Substitutions in a nanobody against a putative endonuclease from Pontibacter

The target, a putative Pontibacter endonuclease or possibly one domain of it: MMQGEPHYFVYIFGDQTHENVEIGVAGDLYKLTHTQAVPGVESKTARLVYYEHYSAESDALHRQEQLTRDSLDHAIYLIESVNPNWLDLSDTLDN

The starting binder, a nanobody (VHH): DVQLQASGGGSVQAGGSLRLSCVASQNIYNIAVMGWYRQVPGSQRERVALIMTGGTFYAGSVEGRFTISRDNAKNSIYLQMNNLKPEDSAVYYCRAISDGDYWGQGTQVTVSS

The two are predicted to dock like this:
Amino acid sequence: MMQGEPHYFVYIFGDQTHENVEIGVAGDLYKLTHTQAVPGVESKTARLVYYEHYSAESDALHRQEQLTRDSLDHAIYLIESVNPNWLDLSDTLDN
Amino acid sequence: DVQLQASGGGSVQAGGSLRLSCVASQNIYNIAVMGWYRQVPGSQRERVALIMTGGTFYAGSVEGRFTISRDNAKNSIYLQMNNLKPEDSAVYYCRAISDGDYWGQGTQVTVSS
């Protein structure tokens, strides 16, 4: 089996209140969302509500730093600009 | 609600190419994730390609051969499929997640050896 391209995801998890988010980088976002091992997120109701894909780790880390530096309101705006109902995106990565 | 219409399937010999199209009923530039999935009878539907902010993500079996792209002016995504193999034969479905989770009807791709 040929090795695929490197994959890095910048993700946002949100809770039911839409007032708390966790922003991170993962190489295997499917595993992260399906093993319930998300650092800093204690609730089982947290959902993957936003993600971006990068082929270079440095680009993903730069993007994560940018998003983390921004306000919570900016993160909420970003989520709602593409996912206004905060739908759980984890199953987009299935299989 | 978003309506999705997939087209471009057909029959082709191994090594050939096809281009699938999926037209959305509304603007797609503000959609969280769009993509292509495929299903062979008797198997689970599998992810082929996703397009989202920042980039694209492919199943390992198609990486390097398939390219997903987006044309916001036409409210469309495409799947360019090159160097097709018999194992690529399936019904291909497009999907979009925005205010809801929407699926198009399938388009059949058949690759003969």

Numbering is sequential along each chain, with no antibody scheme applied. The structures and binding effects described here may be plausible, but all are computed and none is measured.

The site has two adjoining parts. One is a largely aromatic strand surface, made of target F9, Y51, E52 and H53, with H7 on a nearby loop. The binder covers it mainly with CDR2, through M52, T53, T56 and F57. The other is a stretch of helix and loop from target V82 to L93. Here binder A32 in CDR1 pairs its backbone with target V82, framework Y37 hydrogen-bonds to the backbone of target T92, and CDR3 contributes R95, I97 and D99. Each design below is made from the best one so far, the incumbent, and compared with it.

1. D99K reverses a charge in CDR3, where the aspartate makes a backbone hydrogen bond with target N85. The binder bearing D99K is predicted to engage the target far less tightly than the incumbent does, so D99 stays. No reliable pose emerges for the variant. Lysine could in principle make the same backbone bond, so the aspartate side chain may matter for its charge or for shaping the loop.

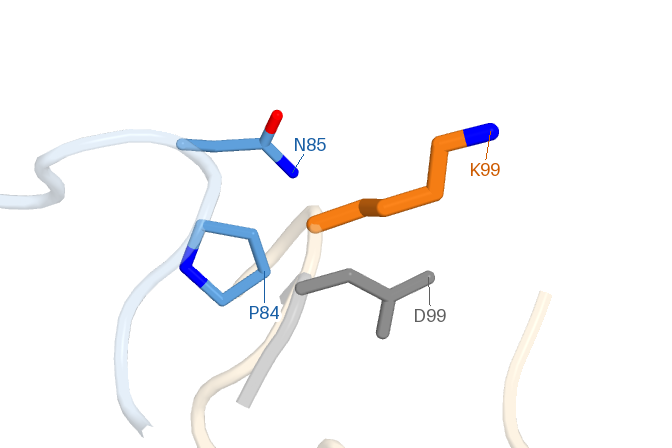
Binder D99K beside target P84 and N85, with the old side chain in gray, the new one in orange and target residues in blue. Throughout, dashed lines are the polar contacts of just the one model drawn; some don't hold up in repeat predictions, and the text doesn't count them.

2. R95G removes a CDR3 side chain that forms a salt bridge with target D91 and rests against T92. If R95G is engineered into this binder, the target is expected to find it a looser partner, and the arginine is kept. The variant's placement is uncertain, but glycine offers neither charge nor bulk, which probably accounts for the loss.

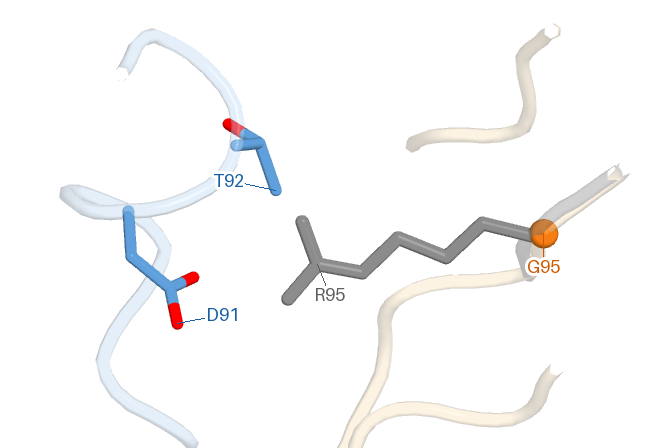
Binder R95G, overlaid on the earlier design's pose, with target D91 and T92.

3. G100D puts an acid in CDR3, at a glycine that only grazes target L87. The change hurts predicted binding badly and is dropped. With no trustworthy pose, the cause is a guess: the short loop may need glycine's backbone freedom, and an added acid between binder D99 and D101 could strain it further.

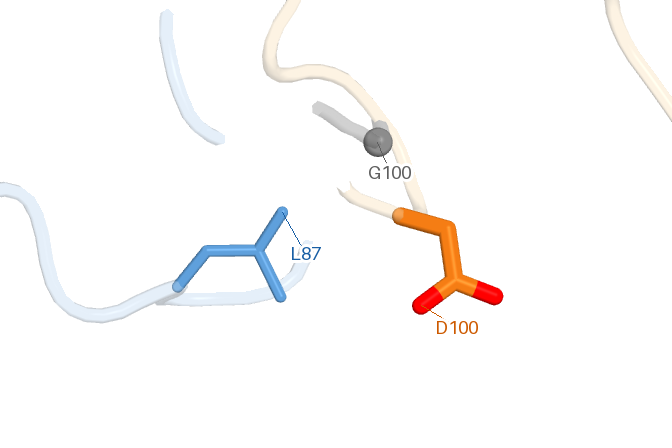
Binder G100D next to target L87.

4. L50T shortens a CDR2 residue that lies just within reach of target Y51, T92 and L93. If you make L50T, computed binding goes down sharply, so the starting design stands. The variant cannot be placed with confidence. Leucine's faint contacts hardly explain so large an effect; perhaps it supports neighboring binder side chains in a way the smaller, more polar threonine cannot.

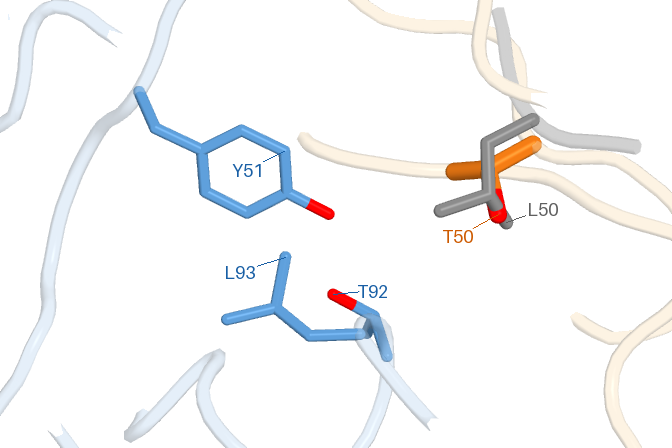
Binder L50T with target Y51, T92 and L93.

5. F57E replaces the CDR2 ring that nestles against target H7, F9, H53 and L93. With F57E, the binder is modelled as holding the target less tightly than the incumbent does, and F57 remains. Of those partners, the glutamate keeps only H53. Binder L50 now meets target T92 and binder T53 meets target Y50, but this apparently cannot make up for putting a charge where a ring covered aromatic and aliphatic surface.

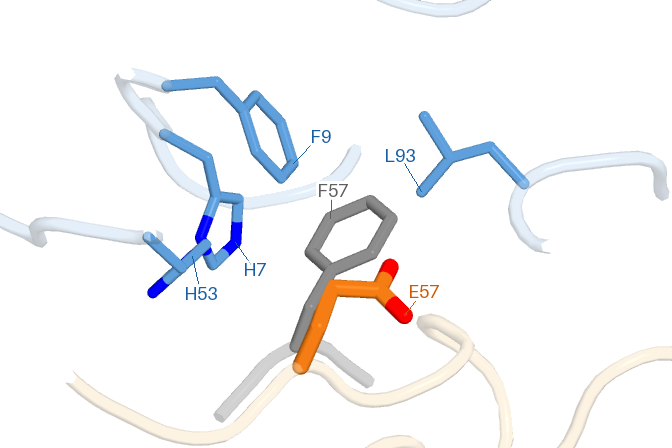
Binder F57E with target H7, F9, H53 and L93.

6. G55L adds a bulky side chain in CDR2, where the glycine has only marginal contact with target H53. With G55L built in, the target is predicted to find the binder a much looser partner, so it is set aside. There is no dependable pose to inspect. Glycines in turns often adopt backbone angles that leucine tolerates poorly, which could be the trouble here.

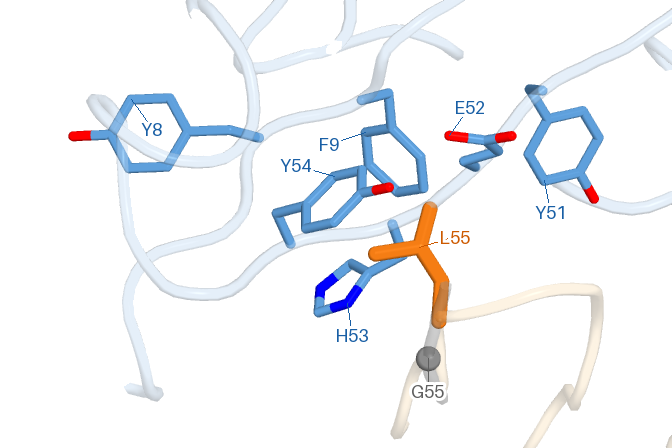
Binder G55L, overlaid on the earlier design's pose, with target Y8, F9 and Y51 through Y54.

7. S98N enlarges a CDR3 serine that skims target V82, N83, P84 and L87. The substitution greatly harms modelled binding and is not carried forward. The variant's contacts are too uncertain to explain this. Both residues are polar, so size or hydrogen-bond geometry within the loop is a reasonable suspect.

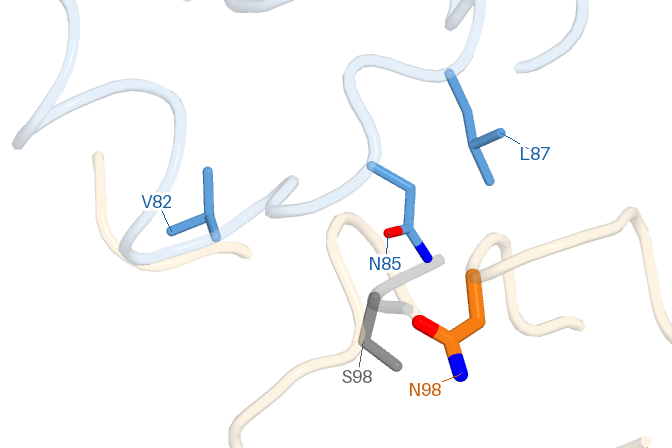
Binder S98N near target V82, N85 and L87.

8. N30R places a long, positive side chain in CDR1, where the asparagine brushes target S81 and V82. Make this substitution and predicted binding goes up, so the N30R design becomes the incumbent. The arginine touches the same residues just as lightly, and binder V33 loses its packing against target T92. The contacts therefore don't explain the gain, though a flexible, charged residue may suit this rim of the interface.

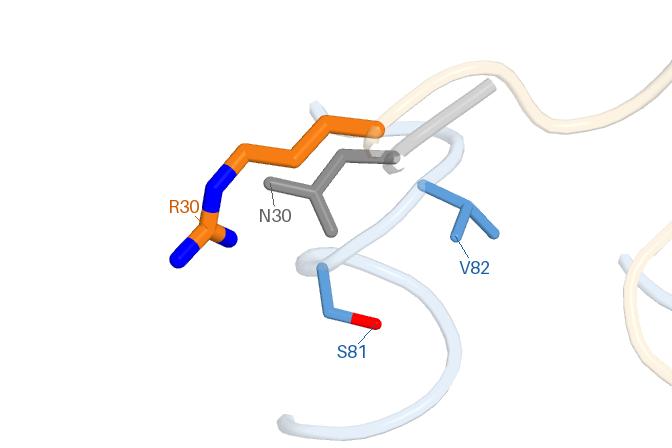
Binder N30R beside target S81 and V82.

9. R30L exchanges that arginine, at the fringe of target S81 and V82, for a hydrophobic residue. The binder carrying R30L is expected to engage the target far less tightly than the incumbent, which keeps R30. No convincing bound arrangement is found. If position 30 is mostly exposed to water, leucine would give up a well-solvated charge and bury little in return.

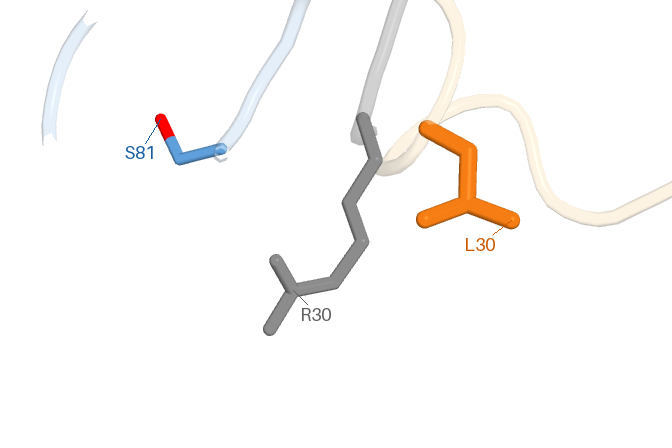
Binder R30L, overlaid on the earlier design's pose, with target S81.

10. F57S puts a small polar residue in place of the ring lying against target H7, F9, H53 and L93. Engineer it in, and the target is predicted to find a far looser partner, so F57 stays. Serine makes no lasting contact, and the hydrogen bonds from binder Y37 to target T92 and from binder T56 to target H53 disappear. Binder R30 and V33 gain packing against target S81 and T92 respectively, and binder R47 forms a salt bridge with target D94, without rescuing the design. Together with F57E, this suggests that the ring seats the binder and that losing it is costly even when no charge is introduced.

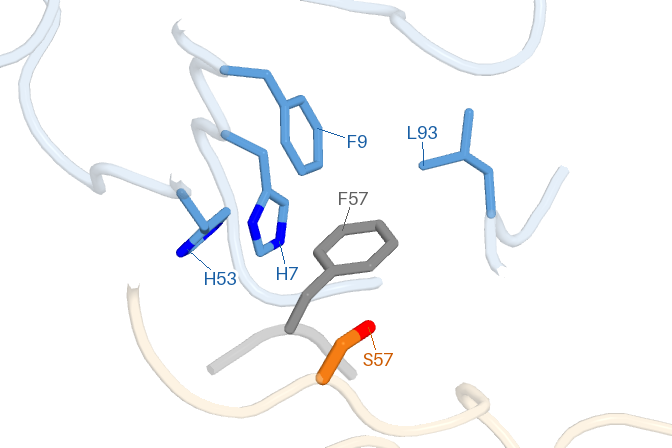
Binder F57S with target H7, F9, H53 and L93.

11. R30V puts a short, branched side chain where the arginine lightly meets target S81 and V82. The change severely hurts computed binding, and the incumbent holds. The pose is again unresolved. Since leucine and valine both fare poorly while arginine improves on asparagine, the position seems to prefer a polar residue, perhaps especially a long, positive one.

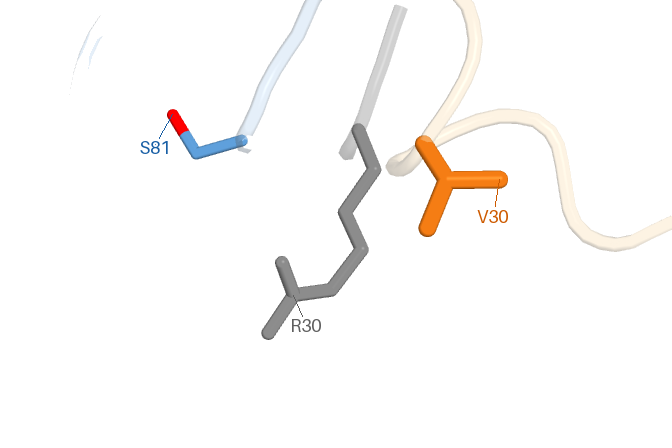
Binder R30V next to target S81.

12. G100M gives the CDR3 glycine at the edge of target L87 a flexible, nonpolar side chain. If you make G100M, modelled binding falls steeply, so the glycine is retained. No credible pose shows whether methionine reaches that leucine. An acid and a hydrophobe have now both done badly here, which points to limited room or backbone geometry more than to charge.

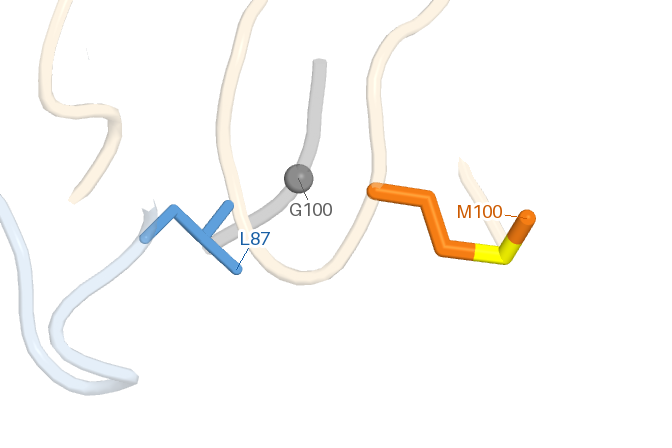
Binder G100M next to target L87.

13. L50N swaps the leucine that faintly contacts target Y51, T92 and L93 for an amide of similar size. The binder bearing L50N is predicted to grip the target less tightly than the incumbent does, and L50 is kept. The asparagine hydrogen-bonds to target Y51 and the backbone of T92, while binder Y37 loses its own bond to that backbone. Binder R47 trades a hydrogen bond to the backbone of target L93 for packing and a salt bridge with target D94, and binder V33 regains target T92. The new polar bonds may merely displace existing ones while costing energy to shed water. As with threonine, a nonpolar residue seems the better fit.

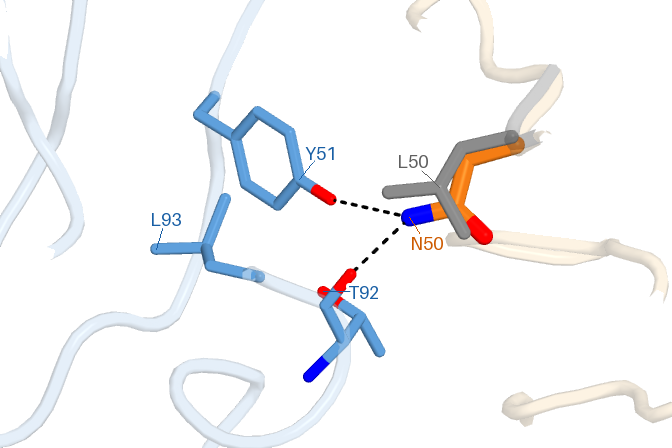
Binder L50N with target Y51, T92 and L93.

14. R95G is now made in the N30R background, where binder R95 still pairs with target D91. With this substitution, the target is expected to find the binder a much looser partner, so R95 remains. The variant has no well-defined pose. A loss in both backgrounds supports a role for the salt bridge, and the arginine may also offset repulsion between binder D101 and target D91.

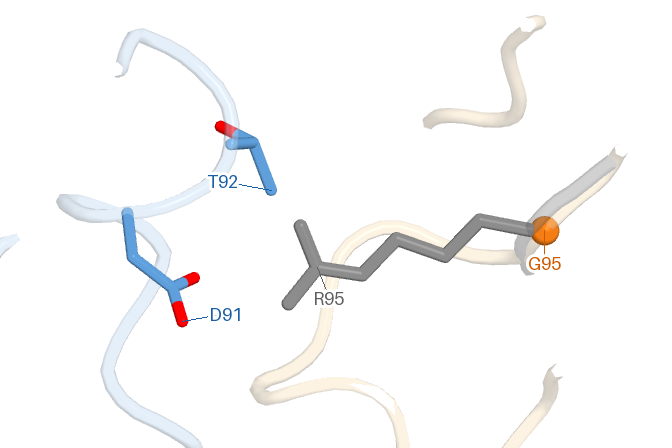
Binder R95G in the N30R background, overlaid on the earlier design's pose, with target D91 and T92.

15. I31F introduces a ring in CDR1, where the isoleucine scarcely reaches target V82. The change helps predicted binding, making N30R+I31F the incumbent. Phenylalanine's contact with target V82 is also minimal. Elsewhere, binder T53 gains a backbone-to-backbone hydrogen bond with target H53, while binder A32 and I97 lose their packing against target L89 and L87 respectively. The benefit may be indirect, coming from a small shift in how the loops sit.

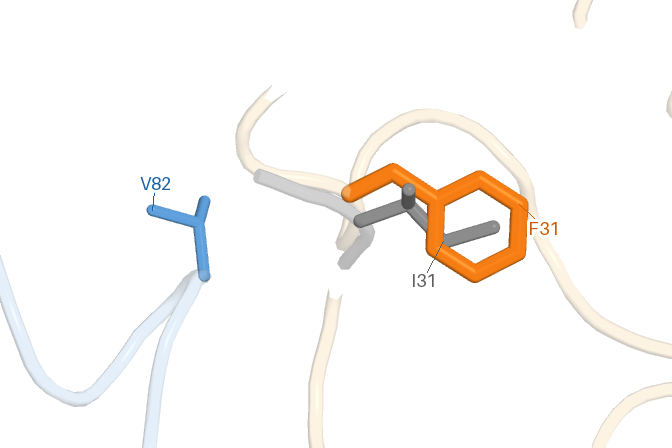
Binder I31F beside target V82.

16. G54R adds a long side chain in CDR2, at a glycine in glancing contact with target H53 and Y54. If you make G54R, computed binding goes up, and the substitution is carried forward. The arginine lies against target E52, Y54 and R63 and takes over the backbone pairing with target H53 from binder T53, which shifts its packing from target E52 to Y50. Binder A32 regains target L89, and binder E63 packs against target E5. Covering a tyrosine and approaching an acid probably outweigh the like charge of target R63 nearby.

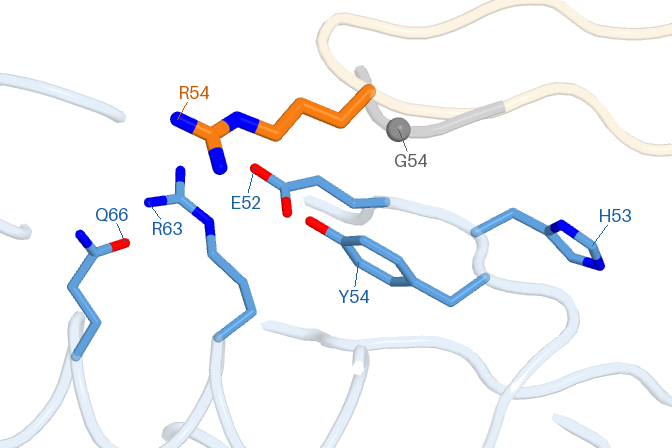
Binder G54R with target E52, H53, Y54, R63 and Q66.

The best design overall is N30R+I31F+G54R, predicted to bind far better than the start and with a confidently modelled interface: DVQLQASGGGSVQAGGSLRLSCVASQNIYRFAVMGWYRQVPGSQRERVALIMTRGTFYAGSVEGRFTISRDNAKNSIYLQMNNLKPEDSAVYYCRAISDGDYWGQGTQVTVSS

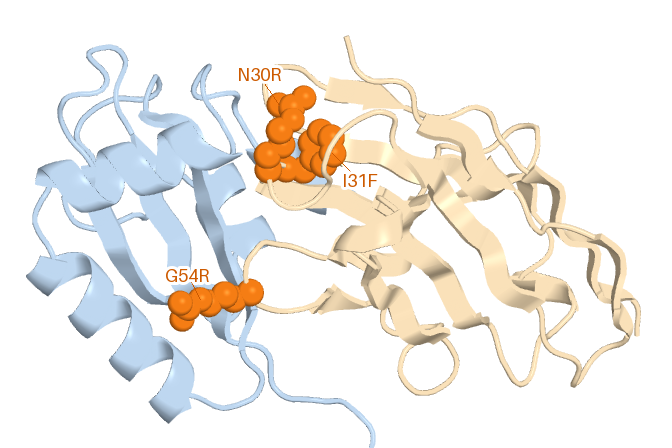
The whole final complex, with the target in pale blue, the binder in pale orange and the side chains of N30R+I31F+G54R as orange spheres.

The predictions favor a binder that covers both parts of this site. On the strand surface, they call for an aromatic ring at binder position 57 against target H7, F9, H53 and L93, and for arginine at binder 54 across target E52 and Y54. On the helix and loop stretch, they call for binder R95 opposite target D91. Binder A32, V33, Y37, M52 and I97 supply further packing and hydrogen bonds, although no substitution tests them. At the CDR1 rim, arginine at 30 and phenylalanine at 31 are preferred despite little direct contact.

The predictions argue against small or acidic replacements for binder F57, aliphatic residues at 30, polar residues in place of L50, removing the side chain at 95 and reversing the charge at 99. They also favor leaving binder G55, S98 and G100 small. Light contact with this target does not mean a position is free to change, and extra hydrogen bonds do not by themselves raise predicted affinity.